Engineer: The target is a DUF427 domain-containing protein from Alcanivoracaceae: MKAIWQGHVLAASNHVIFMGGQHFFPPESVRRNFLVPSERRTRDDWRGEICYFHLQSEDRQITDAAWYYPAPVDDVAAISGYIAFGEGVVIGH
The starting nanobody is: DVQLQASGGGSVQAGGSLRLSCVASQNTDSFFLLGWYRQVPGSQRERVALIVFDNPNYAGSVEGRFTISRDNAKNSIYLQMNNLKPEDSAVYYCRAMNSSNYWGQGTQVTVSS

The two are predicted to dock like this:
Amino acid sequence: MKAIWQGHVLAASNHVIFMGGQHFFPPESVRRNFLVPSERRTRDDWRGEICYFHLQSEDRQITDAAWYYPAPVDDVAAISGYIAFGEGVVIGH
Amino acid sequence: DVQLQASGGGSVQAGGSLRLSCVASQNTDSFFLLGWYRQVPGSQRERVALIVFDNPNYAGSVEGRFTISRDNAKNSIYLQMNNLKPEDSAVYYCRAMNSSNYWGQGTQVTVSS
Repeated sequence: MKAIWQGHVLAASNHVIFMGGQHFFPPESVRRNFLVPSERRTRDDWRGEICYFHLQSEDRQITDAAWYYPAPVDDVAAISGYIAFGEGVVIGH
Repeated sequence: DVQLQASGGGSVQAGGSLRLSCVASQNTDSFFLLGWYRQVPGSQRERVALIVFDNPNYAGSVEGRFTISRDNAKNSIYLQMNNLKPEDSAVYYCRAMNSSNYWGQGTQVTVSS
């Protein structure tokens, strides 16, 4: 499974977790050069605190378009540190 | 397999300082997430300070008071904790993550007024 943005493969793995309509990629599968730290923090009532990254290429940035749960609740502990992608990112094979 | 050994906890008065250390059994260069969490009894473990993709981030409650750092030559991660408050009292756990997830055994920090 791949996450694709502007023709770039942001992440590719056979160990993706599908949860709550989202694809969570193992962080070692993510190409970090596209990720810029965001200071945005939110909280999901179902899973816990969310930390964000911007997606950045040479000519484009999408604000807060990648995120992870640093300390999800026990019921979903498996996604801890895994990366999800949002608007503008296509998930496919 | 990676082992993490946390140390440096103890008892201090409010306003005091402590430095936590976490020593890994091998090089930490390949870990995308390194840092410190804390837990009080009856609560879930919470983020304190992490280095994620080589960028530090902090919980709002500790920003400006705590500093995370790393010494690759010593396979070590540190948490300098200044201006400690009673609400900082917890067991502090270090974490390292690559394809696998590793936790230290924890070190107790107790801050009294």
How does it sit?

Analyst: Every structure, gain and loss here is a computed estimate, not a measurement. Numbering runs sequentially along each chain, without an antibody scheme. CDR1 and CDR3 meet the target's Pro27 and Glu28, while CDR2 covers its Arg32 and neighboring strands. In the framework, Tyr37 and Arg47 rest against target Pro70, and Arg47 pairs with target Glu49.

Engineer: The first step is F53E, in CDR2. Binder Phe53 packs against the target's Arg32, Leu35 and Phe53, and its backbone hydrogen-bonds to Arg32.

Analyst: Predicted binding is much weaker, with no reliable pose. Glutamate could pair with arginine, but probably suits the hydrophobic neighbors poorly.

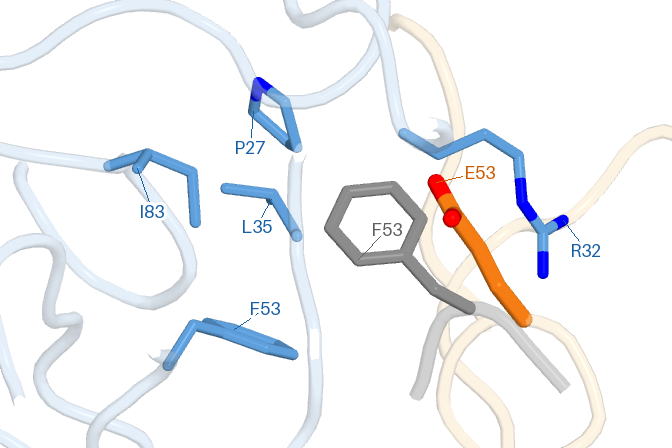
F53E on the earlier design's pose near target Arg32, Leu35 and Phe53, with the old side chain gray, the new orange and target residues blue. Throughout, dashed lines are the polar contacts of just the one model drawn; the discussion ignores those that don't recur across predictions.

Engineer: What about F53M/D54E/N98Y? Besides that ring, it replaces Asp54, salt-bridged to target Arg32, and CDR3's Asn98, which grazes target Pro27 and Glu28.

Analyst: This is predicted to bind far more weakly, and its placement is uncertain. Glutamate keeps the charge with a longer reach, but no single change can be blamed.

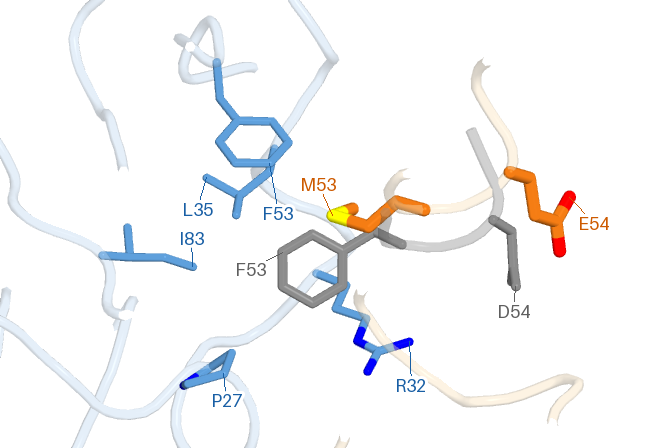
F53M and D54E near target Arg32, Leu35 and Phe53.

Engineer: Next is F32Y/V52T/N57Q. CDR1's Phe32 touches target Pro27; in CDR2, Val52 contacts target Phe53 and Tyr68, and Asn57 hydrogen-bonds to Tyr68.

Analyst: Much weaker binding is expected, without a settled pose. Adding hydroxyls at two hydrophobic contacts may be costly, as may lengthening the amide.

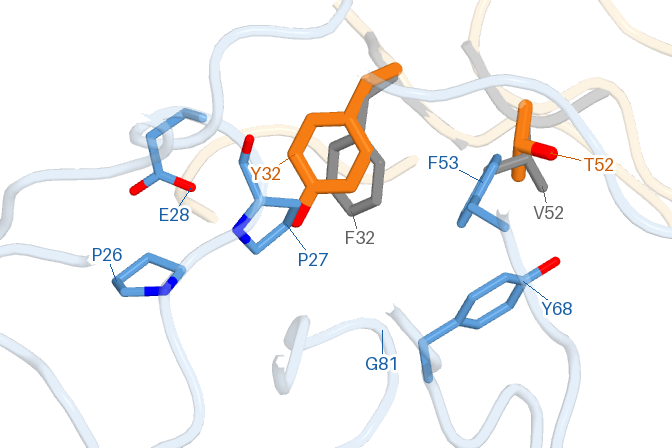
F32Y and V52T on the earlier pose, near target Pro27, Phe53 and Tyr68.

Engineer: And F53V, replacing the ring against target Arg32, Leu35 and Phe53?

Analyst: It is predicted to bind much more weakly, with no dependable arrangement. Valine is hydrophobic but probably too short to span those residues.

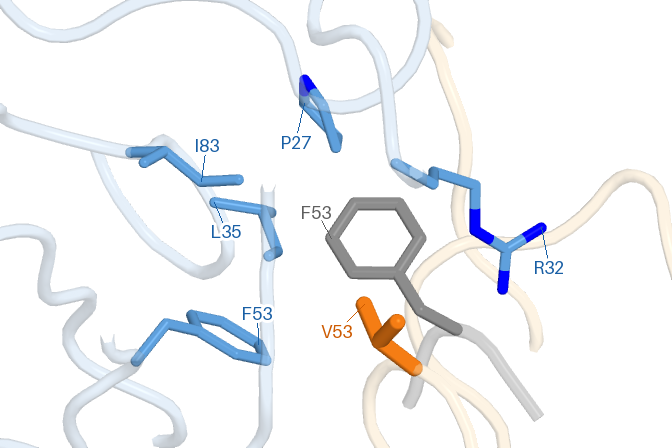
F53V beside target Arg32, Leu35 and Phe53.

Engineer: In CDR3, Met97 lies against target Pro27, Gly81 and Tyr82. What does M97Y do?

Analyst: It greatly weakens predicted binding and leaves the pose unresolved. A rigid ring may not fit where methionine bends.

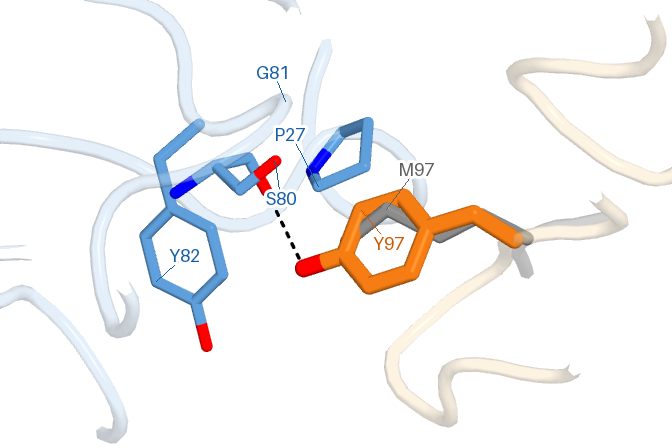
M97Y near target Pro27, Gly81 and Tyr82.

Engineer: How does F53H fare, at the binder's contact with target Arg32, Leu35 and Phe53?

Analyst: The variant is predicted to bind far more weakly and lacks a convincing pose. Histidine is smaller and more polar, suggesting that a ring alone is insufficient.

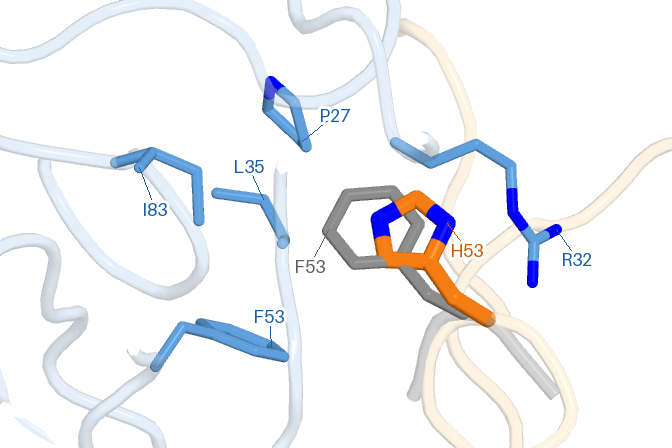
F53H on the earlier pose, beside target Arg32, Leu35 and Phe53.

Engineer: F32W enlarges the binder's ring on target Pro27.

Analyst: That is predicted to bind more weakly. Tryptophan keeps Pro27 and adds target Gly81, so the contacts don't explain the loss.

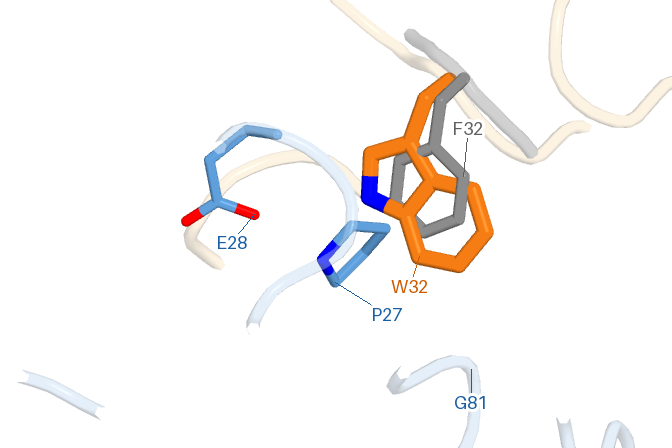
F32W beside target Pro27, Glu28 and Gly81.

Engineer: What happens with D54H, where the aspartate pairs with target Arg32?

Analyst: Modelled binding becomes much weaker, and no trustworthy pose emerges. Losing the negative charge opposite arginine is the likely cost.

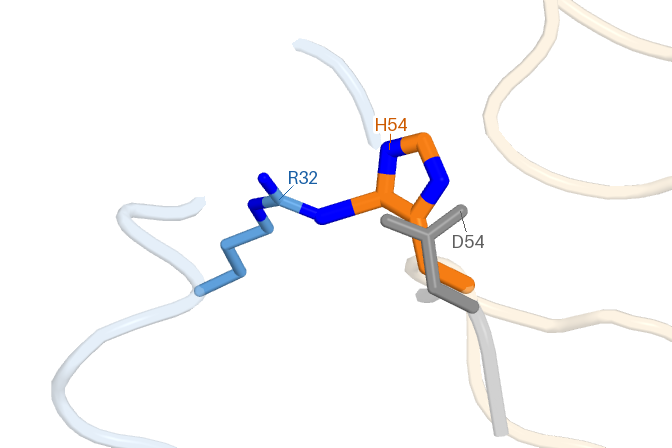
D54H beside target Arg32.

Engineer: CDR2's Leu50 only brushes target Pro70. What about L50F?

Analyst: It is predicted to bind more weakly. The pose is uncertain, so crowding by the ring is only a guess.

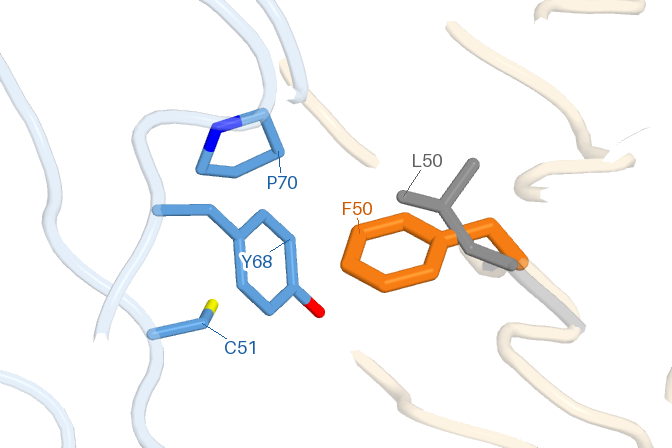
L50F near target Cys51, Tyr68 and Pro70.

Engineer: F32L/D54Q/N98F alters the contact with target Pro27, the salt bridge to Arg32 and a glancing touch on Pro27 and Glu28.

Analyst: Far weaker binding is predicted, with no clear placement. Neutralizing Asp54 could contribute, as with histidine, but this step cannot separate the changes.

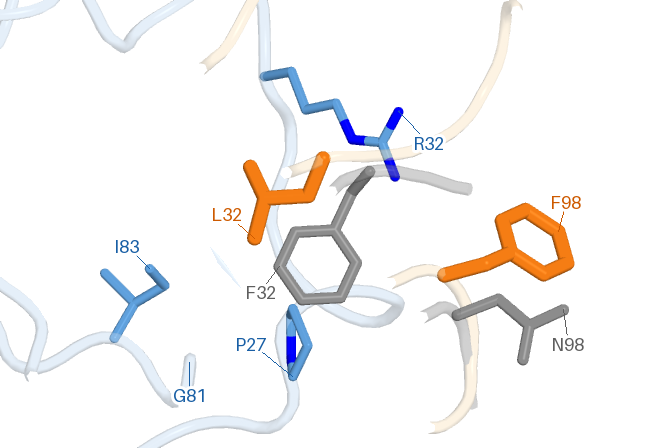
F32L and N98F near target Pro27, Arg32, Gly81 and Ile83.

Engineer: CDR3's Arg95 hydrogen-bonds to target Ser80 and the backbone of Pro70. What does R95W give?

Analyst: A design expected to bind much more weakly, without a reliable pose. Tryptophan probably cannot bridge those loop residues as arginine's several donors do.

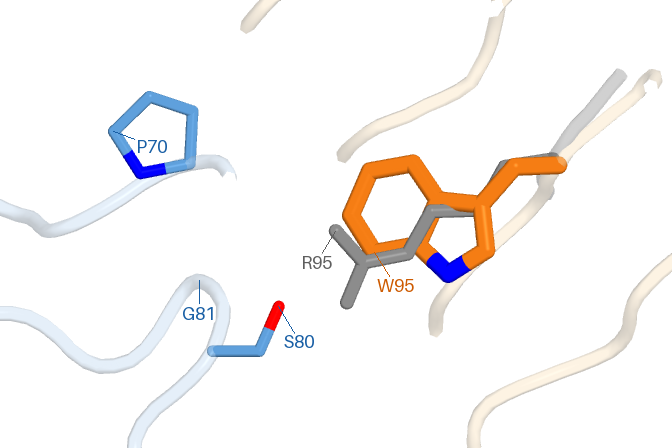
R95W near target Pro70, Ser80 and Gly81.

Engineer: Consider F32Y/V52L/S99R. Phe32 meets target Pro27, Val52 meets target Phe53 and Tyr68, and CDR3's Ser99 meets target Glu28.

Analyst: Together they are predicted to bind far more weakly, and the pose is unsettled. Arginine might complement Glu28, but all three side chains grow, possibly crowding the interface.

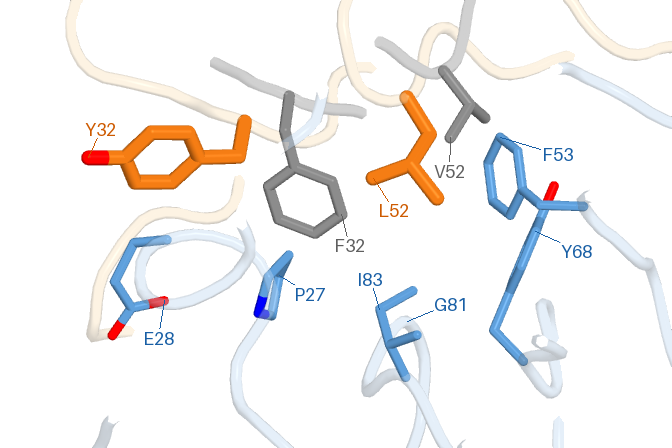
V52L and F32Y near target Pro27, Phe53 and Tyr68.

Engineer: And F32M, exchanging the ring on target Pro27 for a flexible chain?

Analyst: It is predicted to bind much more tightly and becomes the working design. Met32 contacts target Pro27 and Glu28, while binder Met97 gains target Ser80 and binder Ser99 hydrogen-bonds to Glu28. Flexibility may let CDR1 and CDR3 settle around that helical stretch.

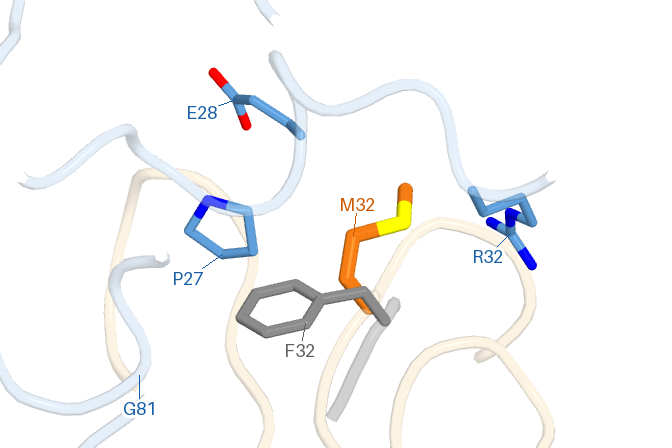
F32M near target Pro27, Glu28, Arg32 and Gly81.

Engineer: From there, N57W replaces the asparagine that hydrogen-bonds to target Tyr68.

Analyst: Predicted binding is far weaker than the working design's, with no credible pose. The bulky ring probably disrupts that polar contact.

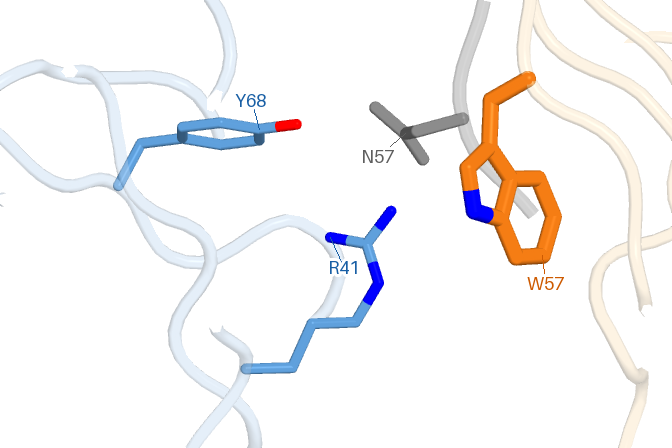
N57W near target Arg41 and Tyr68.

Engineer: What about T28V/M32F/M97L? CDR1's Thr28 has no steady contact, Met32 touches target Pro27 and Glu28, and Met97 touches target Pro27, Ser80, Gly81 and Tyr82.

Analyst: This is predicted to bind more tightly, so all three changes enter the working design. Val28 makes no lasting contact and Leu97 only skims Ser80 and Gly81, but the restored Phe32 now reaches target Pro27, Phe53, Tyr68, Gly81 and Ile83. Binder Phe53 regains its backbone bond to target Arg32 while leaving Pro27 and Val30, and Ser99 loses its packing against Glu28. The shorter leucine may make room for Phe32, though no change is isolated.

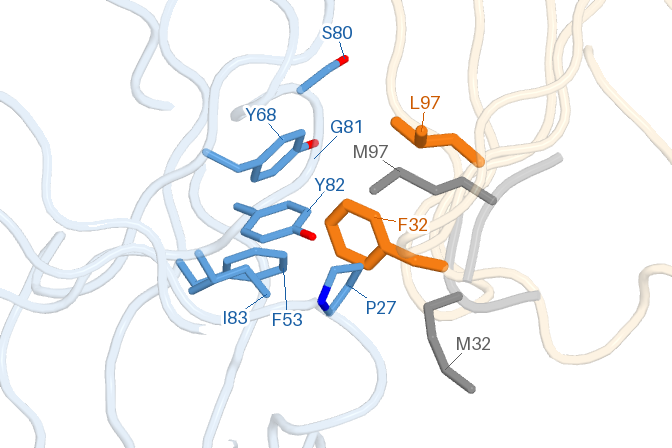
M32F and M97L among target Pro27, Phe53, Tyr68, Ser80, Gly81, Tyr82 and Ile83.

Engineer: Then F32V/L33V/F53Y? Phe32 occupies that patch, neighboring Leu33 grazes target Tyr68 and Pro70, and binder Phe53 contacts target Arg32, Phe53 and Ile83.

Analyst: The prediction is much weaker binding and an undetermined pose. Smaller side chains could leave gaps, or the hydroxyl could fit badly.

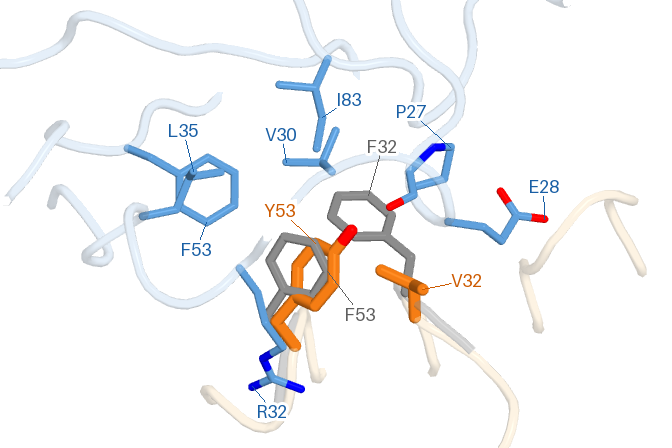
F53Y and F32V on the earlier pose, near target Pro27, Arg32, Phe53 and Ile83.

Engineer: And F32D, at the ring touching target Pro27, Phe53, Tyr68, Gly81 and Ile83?

Analyst: It is predicted to bind far more weakly, with no dependable placement. Burying a charge in that largely hydrophobic patch is probably costly.

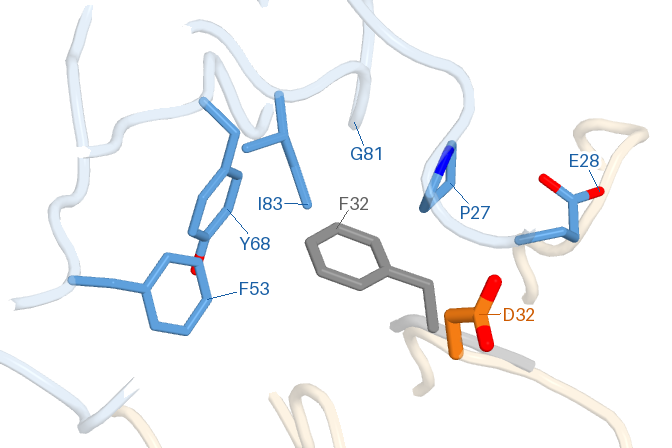
F32D on the earlier pose, among target Pro27, Phe53, Tyr68, Gly81 and Ile83.

Engineer: Which design comes out best?

Analyst: The starting nanobody with T28V/M97L, which has a confidently modelled interface and is predicted to bind much more tightly than the start: DVQLQASGGGSVQAGGSLRLSCVASQNVDSFFLLGWYRQVPGSQRERVALIVFDNPNYAGSVEGRFTISRDNAKNSIYLQMNNLKPEDSAVYYCRALNSSNYWGQGTQVTVSS

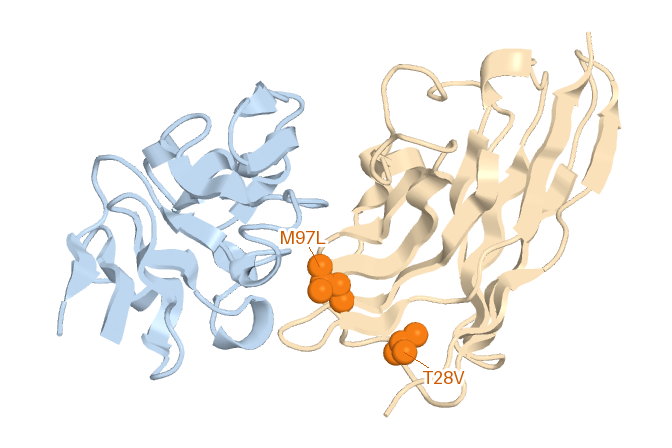
The final complex, target pale blue and binder pale orange, with side chains that differ from the start as orange spheres.

Engineer: What does this target want from a binder?

Analyst: The predictions favor hydrophobic coverage of the target's Pro27, Phe53, Tyr68 and Ile83, flanked by polar contacts. On the binder, that means phenylalanine at 53 and, depending on the neighbors, methionine or phenylalanine at 32: methionine is preferred in the starting context, while the best design combines phenylalanine with Val28 and Leu97.

They also favor keeping Asp54 opposite target Arg32, Asn57 at Tyr68, and Arg95 bridging Pro70 and Ser80. Binder Ser99 hydrogen-bonds to target Glu28, and framework Tyr37 and Arg47 hold Pro70, though none of these three is changed alone. The predictions disfavor negative charge at binder positions 32 and 53, a smaller side chain at 53, tryptophan at 32, and bulky rings at 50, 57, 95 and 97.